# Fitting a helical minibinder to an ascorbate transporter subunit

A surface that mixes hydrocarbon side chains, charges and backbone polar groups poses a problem of balance. A binder must cover the nonpolar parts without crowding them, and must compensate any polar group that it takes away from water. Here the surface belongs to subunit IIB of the bacterial L-ascorbate-specific PTS transporter, and the binder has 89 residues. All structures and binding effects described here are computed, and none is measured.

Target sequence: MTVRILAVCGNGQGSSMIMKMKVDQFLTQSNIDHTVNSCAVGEYKSELNGADIIIASTHIAGEITVSGNKHVVGGA

Starting binder: MSEEAKKNLIKAIDTLEEQLKESKSKNAKRMRKLLSKLKSYLKSGKDFSKEDIKALIEEMEEILEEFDEEDEDIVILMAVFLKIIKIML

Binder helix 1 lies against the target helix that carries F26 and S30. Binder helix 4 runs between that helix and the target strands bearing V3, I53 and V73. Below, target residues are always identified as such, and all others belong to the binder. Each mutant is made from the current lead, initially the starting design.

## Around the target helix

The mutant A79R/F81W enlarges two helix 4 residues: A79, which touches target V73, and F81, which touches target F26. Computed binding is essentially unaltered, and the lead stays. R79 adds a hydrogen bond to the backbone of target G74 and W81 remains on target F26, while K11 leaves target S30. Small gains and losses may cancel.

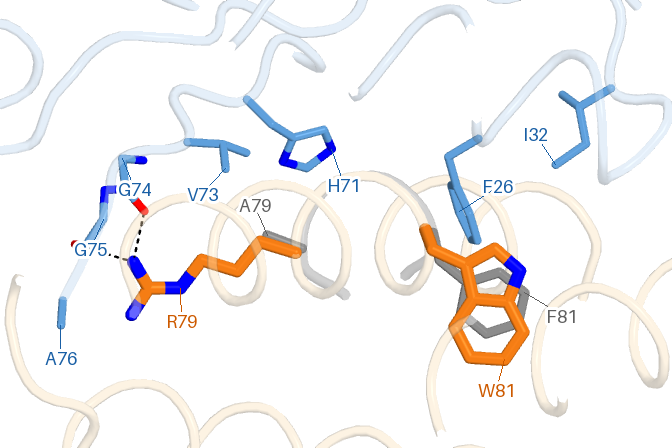
A79R/F81W near target F26, V73 and G74, with old side chains gray, new ones orange and target residues blue. In every panel, a dashed line is a polar contact in that particular model; some don't hold up in repeat predictions, and the text doesn't count them.

In N8T/A12K, the original asparagine hydrogen-bonds to the backbone of target N31, and the alanine rests on target F26. According to the model, the pair probably lowers affinity greatly, and it is dropped. The binder can no longer be placed reliably. A long, charged lysine may fit poorly where a methyl group met a ring, although losing N8 could also matter.

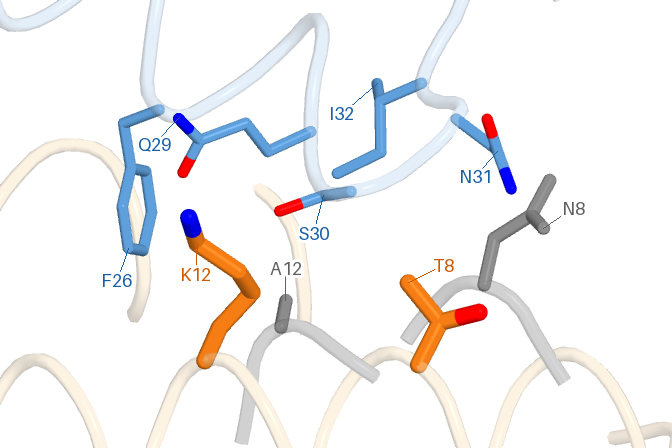
N8T/A12K beside target F26, S30 and N31.

A12V/E72D/D73E alters the same alanine, along with E72, which touches target G75 and A76, and D73, which forms a salt bridge with target K22. The combination is predicted to disfavor binding and is discarded. V12 reaches target S30 as well as F26, but the shorter D72 loses its contacts, and E73 touches target K22 without the salt bridge. Conserving a charge does not necessarily conserve its geometry.

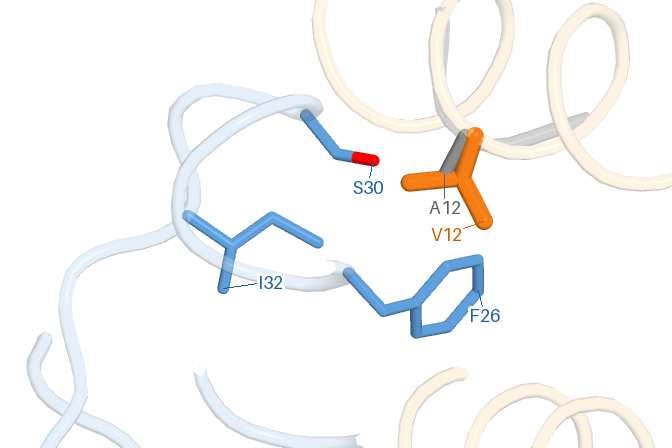
A12V with target F26, S30 and I32.

L16F/E61K/F81L swaps the leucine and phenylalanine that both touch target F26, and reverses a helix 3 charge that has no regular target partner. The predicted outcome is a loss of affinity, so the lead stands. Both swapped residues still meet target F26, and K61 reaches target H71. However, T15 leaves target F26 and V80 leaves target V23, suggesting that the neighboring packing is disturbed.

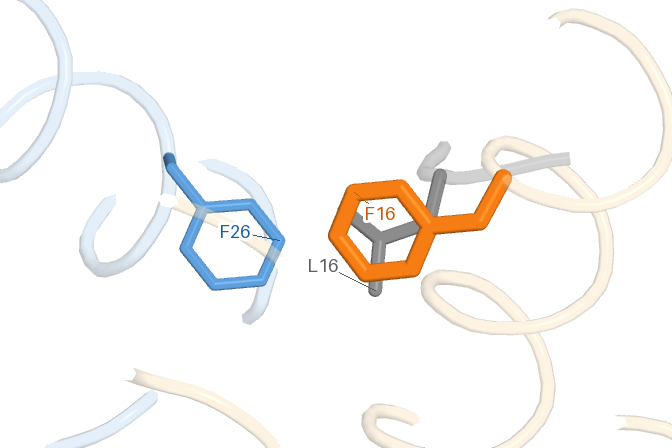
L16F beside target F26.

## Along helix 4

L77V/I87R shortens a leucine lying against target V23 and F26 and replaces an isoleucine that only grazes target D52. Compared with the current lead, the mutant is expected to bind about equally well and is not kept. V77 contacts target K22 and F26, and R87 forms a salt bridge with target D52. The cost of taking both charges partly out of water may offset their attraction.

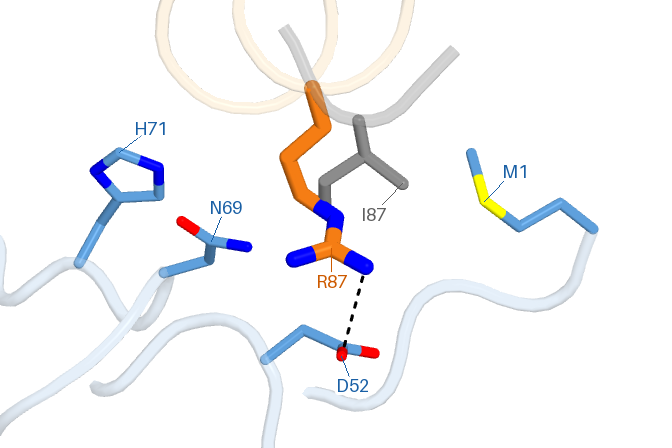
I87R near target M1, D52, N69 and H71.

L77A/A79S trims that leucine further and adds a hydroxyl to the alanine on target V73. In the model this variant looks neither better nor worse than the current lead, which remains. A77 still touches target F26, and S79 target V73. Elsewhere, V80, K86 and M88 pick up target V73, H71 and M1, respectively, perhaps compensating for the smaller side chain.

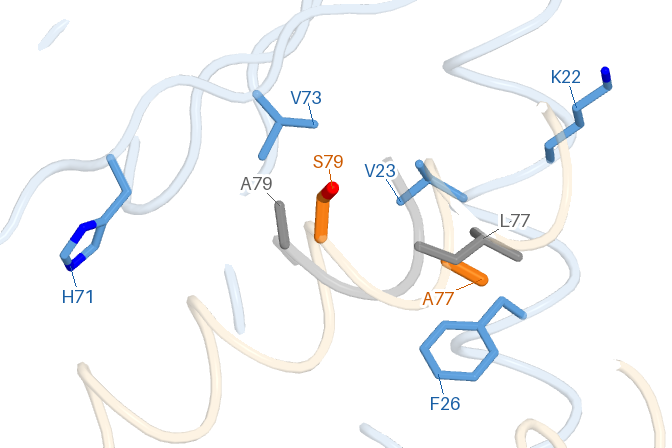
L77A/A79S with target V23, F26 and V73.

E72I/A79G/I87Y changes the glutamate on target G75 and A76, the alanine on target V73 and the isoleucine near target D52. Binding is computed to be about the same, and the mutations are left behind. Y87 lies against target M1, D52 and I53 and hydrogen-bonds to the backbone of that aspartate. Losses may balance this gain, since I72 keeps only target G75 and G79 has no lasting contact.

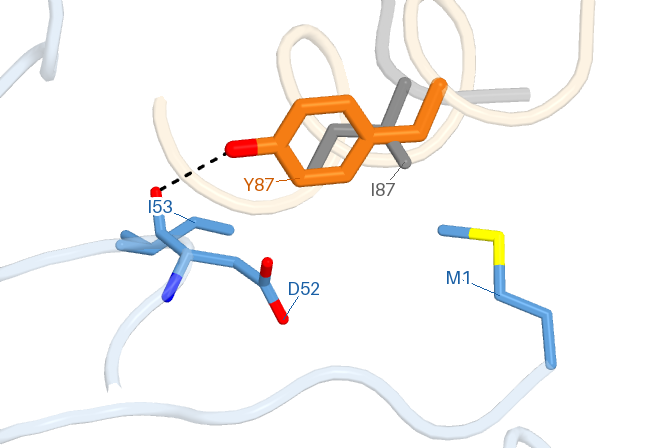
I87Y beside target M1, D52 and I53.

L16M/I76V/L77Q replaces two leucines that touch target F26 and shortens I76, which spans target M19 and V73. By the model's estimate, affinity probably changes little, so the lead is retained. M16 and Q77 both stay on target F26, while V76 keeps only target M19. Position 77 appears tolerant, having now accommodated valine, alanine and a neutral amide.

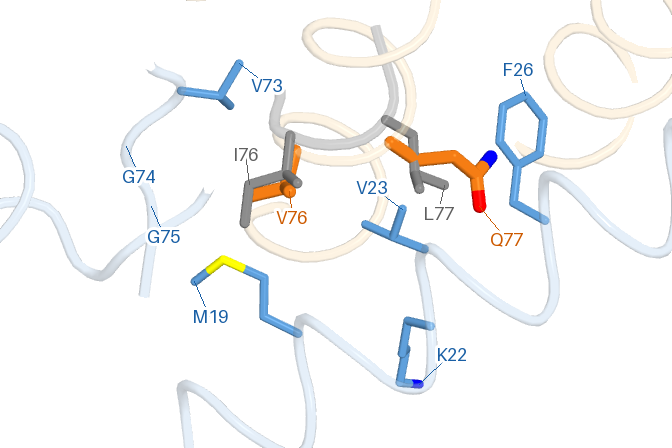
I76V/L77Q among target M19, V23, F26 and V73.

K11L/V80I/F81L alters residues that touch target S30, V23 and F26, respectively. Its predicted influence on binding is neutral, and it is not adopted. L11 stays on target S30 and I80 extends to target I53 and I55, but L81 hardly reaches target F26. Packing gained on the strands may be offset by packing lost on the helix.

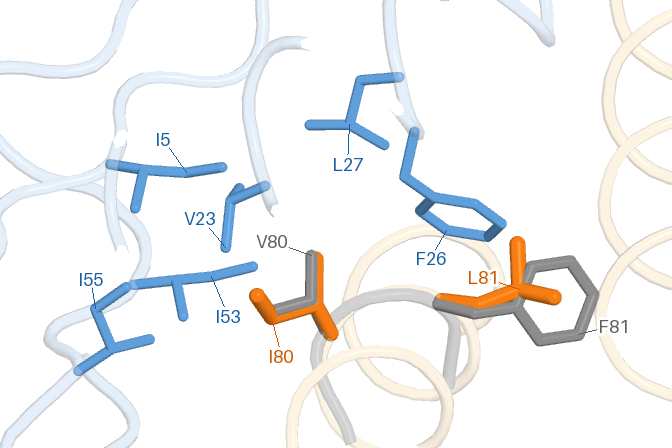
V80I/F81L with target V23, F26, I53 and I55.

## Where helix 1 meets the target

T15I/A79K replaces a threonine on target F26 and the alanine on target V73. The predicted result is a gain of affinity, and this mutant becomes the current lead. I15 touches target Q29 as well as F26, whereas K79 only brushes target V73. Isoleucine keeps threonine's branched shape but offers hydrocarbon in place of a hydroxyl, which should suit an aromatic neighbor. T15I is thus the likelier contributor, although neither mutation is tested alone.

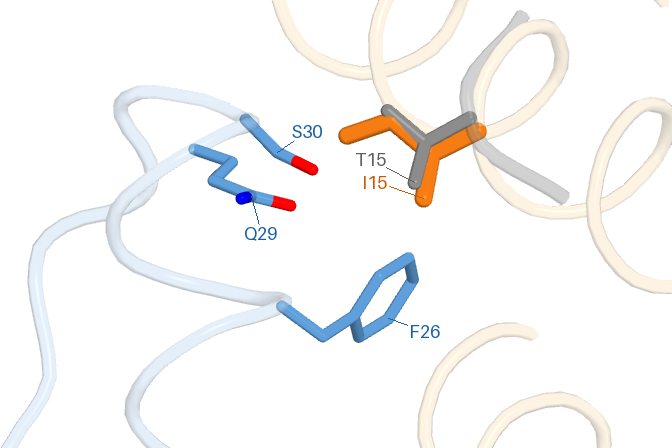
T15I beside target F26, Q29 and S30.

On this new background, A12Q/L77F/I84L changes A12 on target F26, L77 on target V23 and F26, and I84 on target V3. It is predicted to bind far worse than the current lead and is rejected. The binder shifts: F77 and L84 find additional neighbors, but Q12 has no stable contact, and the hydrogen bond from N8 moves from target N31 to Q29. Extra bulk around target F26 may force a poorer arrangement.

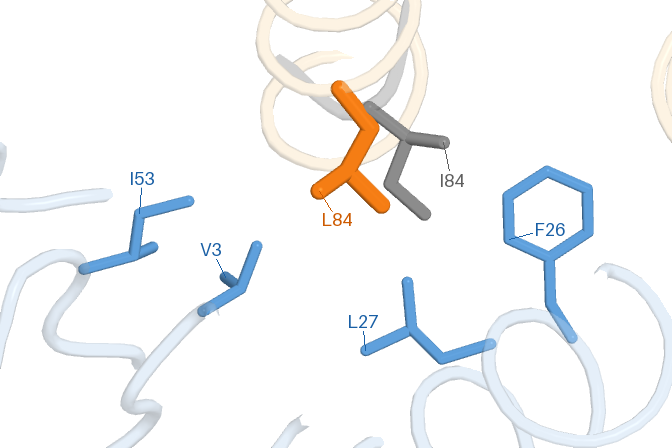
I84L near target V3, F26, L27 and I53, with the old binder laid onto the new pose.

A12K/V75Y again substitutes lysine for the alanine on target F26, this time alongside a mutation at V75, which has no consistent target contact. The modelled variant looks like a much worse binder than the current lead and is dropped. No dependable bound arrangement emerges. A12K is common to both mutants that behave this way, which implicates it without isolating it.

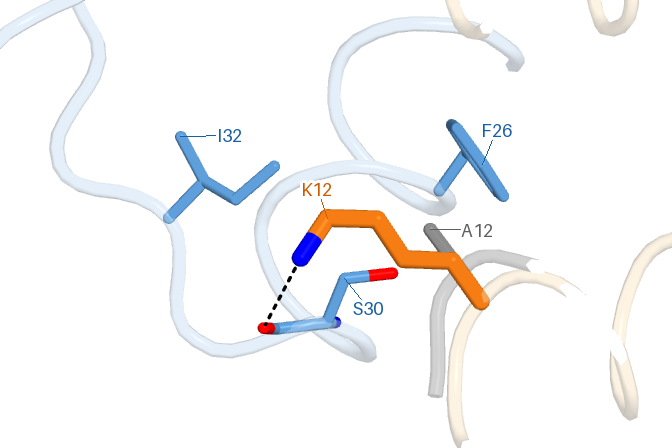
A12K with target F26, S30 and I32.

A12L/F81V enlarges one partner of target F26 and shrinks another. Computed binding is weaker, and the lead holds. L12 touches target F26, L27 and I32, but L16 and V81 no longer meet that ring, and D73 loses its salt bridge with target K22. Every replacement of A12 has accompanied a predicted loss, suggesting that a small residue here lets the rest of the interface close.

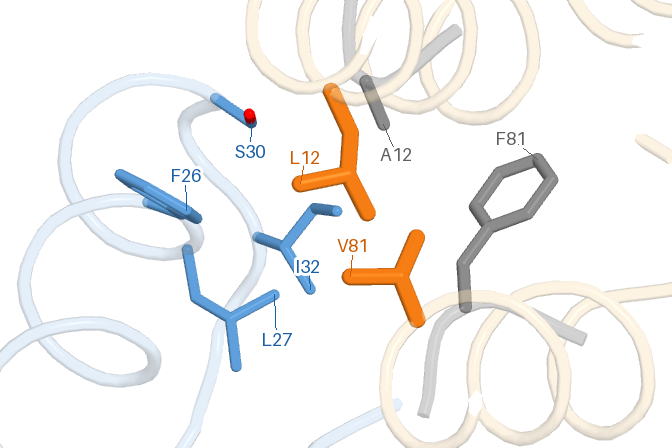
A12L/F81V near target F26, L27, S30 and I32.

## The target strands and flanking loops

V75S/M88F changes the noncontacting V75 and the methionine resting on target M1. The model indicates that affinity is probably unchanged, and the mutant is set aside. F88 touches target V3 in addition to M1, while S75 remains out of contact. Extra packing at this end of helix 4 seems to add little.

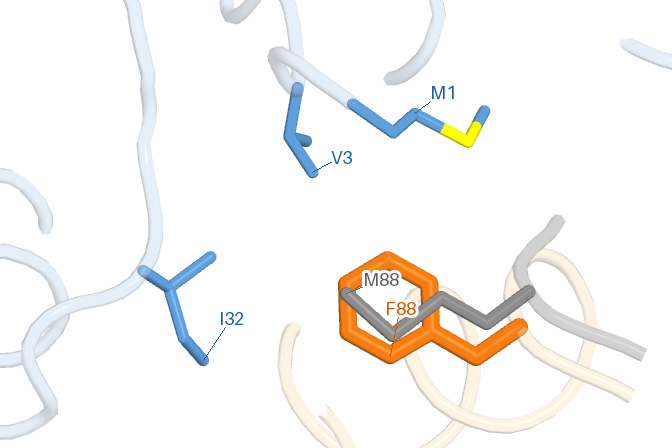
M88F beside target M1, V3 and I32.

E65P/E70K/I87V replaces two glutamates without regular target partners, one in helix 3 and one in a loop, and shortens I87, which in this lead touches target M1. The set is expected to disfavor binding and is not kept. Contacts at these positions are unchanged and do not explain the result. Proline may strain helix 3, or the altered charge may matter.

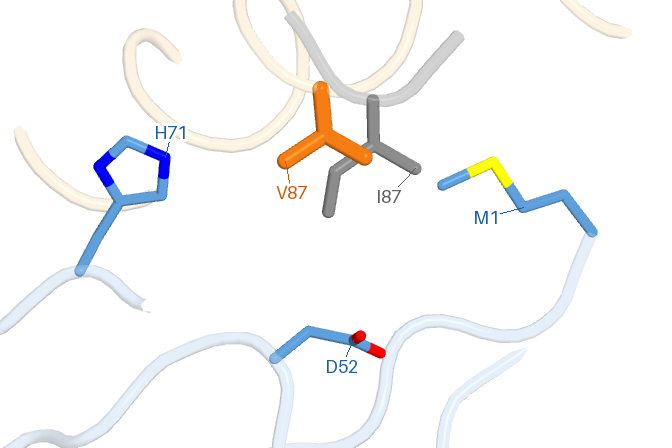
I87V with target M1, D52 and H71.

L9V/V80I shortens a leucine that skims target I32 and enlarges the valine on target V23. The prediction is a loss of affinity, leaving the lead in place. I80 adds target I55 and V73, while V9 falls out of contact. Because V80I also appeared in a neutral mutant, L9V may be responsible, perhaps through valine's lower helix propensity, but the backgrounds differ.

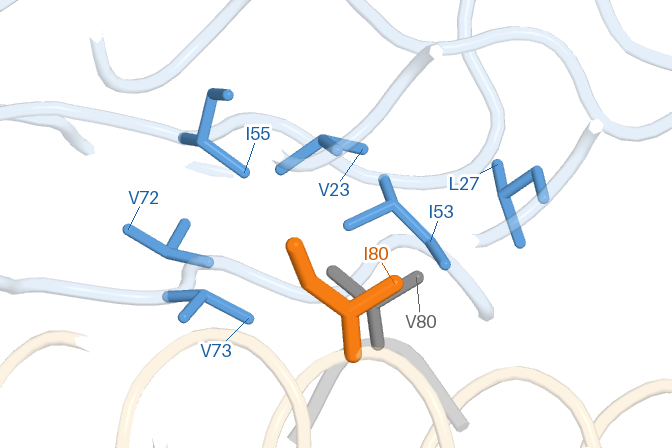
V80I among target V23, I53, I55 and V73.

E4R/N8S/I76F changes E4, which has no settled target contact, N8, which hydrogen-bonds to target N31, and I76, now touching target M19 and G74. Relative to the current lead, it is predicted to bind far better, and all three mutations are carried forward.

R4 forms a salt bridge with target D33, placing a complementary charge where the binder previously offered an acid. S8 preserves the hydrogen bond to the backbone of target N31. F76 spreads across target M19, V23, I55, V73, G74 and G75, its broad ring apparently filling the nonpolar space between helix and strands. Both the ring and the charge pair are plausible causes, and their shares cannot be separated.

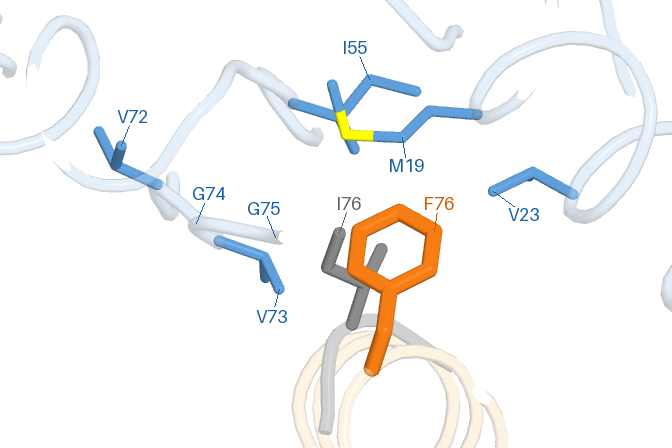
I76F with target M19, V23, I55, V73, G74 and G75.

## Position 77 and other contact residues

L16M/L77I replaces L16, on target F26, and L77, now on target K22 and F26. In the prediction, the variant looks no better and no worse than the current lead, which is retained. Both new residues keep the same partners, suggesting that these positions accept more than one nonpolar shape.

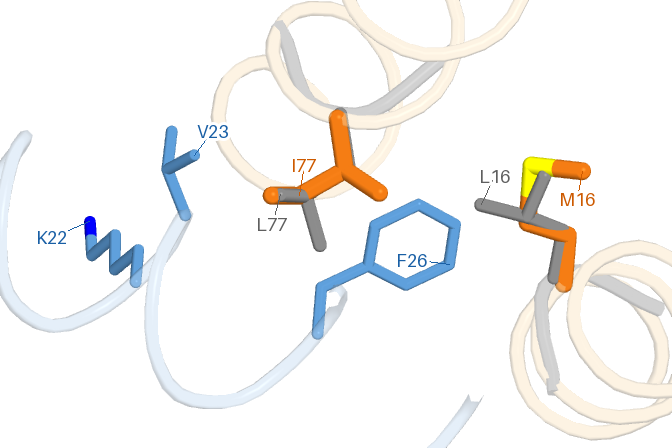
L16M/L77I near target K22, V23 and F26.

L77E/K86H/I87R changes that same L77, together with K86 on target H71 and I87, which now lies against target M1, D52, I53 and H71. The computed effect is weaker binding, and the mutant is discarded. E77 touches target F26 without pairing with target K22, and H86 stays on target H71. R87 forms a salt bridge with target D52 and a hydrogen bond to the backbone of target N69, but gives up most of the isoleucine's packing and approaches the target's own R4. Since I87R earlier appeared in a neutral mutant, the loss may reflect its changed surroundings or the cost of placing a carboxylate against target F26.

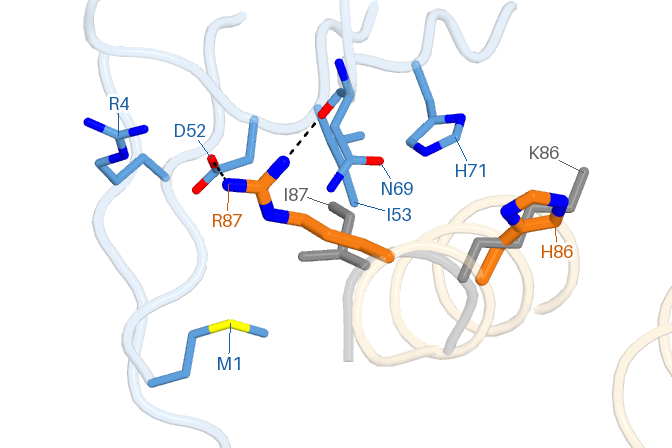
K86H/I87R with target R4, D52, N69 and H71.

## What this target asks of a binder

The best design carries E4R/N8S/T15I/I76F/A79K. It is predicted to bind far better than the starting design, and its interface is modelled with confidence.

Final binder: MSERAKKSLIKAIDILEEQLKESKSKNAKRMRKLLSKLKSYLKSGKDFSKEDIKALIEEMEEILEEFDEEDEDIVFLMKVFLKIIKIML

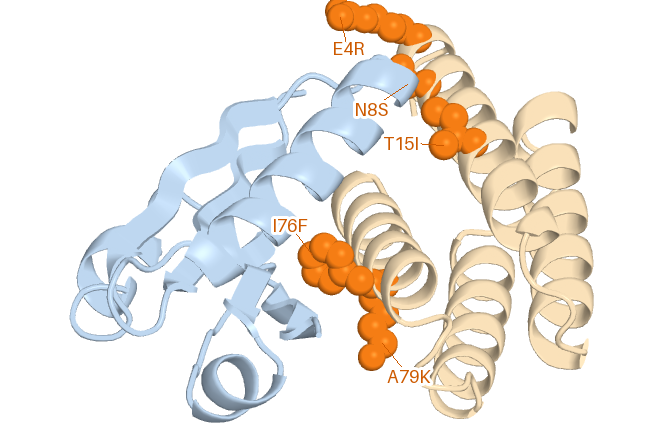
The final complex, with the target pale blue, the binder pale orange and side chains that differ from the start shown as orange spheres.

The predictions favor a nonpolar surround for target F26: a small alanine at position 12, isoleucine at 15, and L16, L77 and F81 alongside. They also favor phenylalanine at 76, bridging the target helix and strands, with V80, I84, I87 and M88 continuing the hydrophobic face. At the edges, the preferred design pairs R4 with target D33 and D73 with target K22, and keeps a hydrogen-bonding side chain at 8 for the backbone of target N31.

Position 79 tolerates varied side chains, and 77 accepts small or medium uncharged ones. Because the mutations came in groups, these assignments remain inferences. With that caution, the predictions argue against enlarging residue 12, placing an aromatic ring or an acid at 77, putting proline into helix 3, or gaining contacts at one position by displacing its neighbors.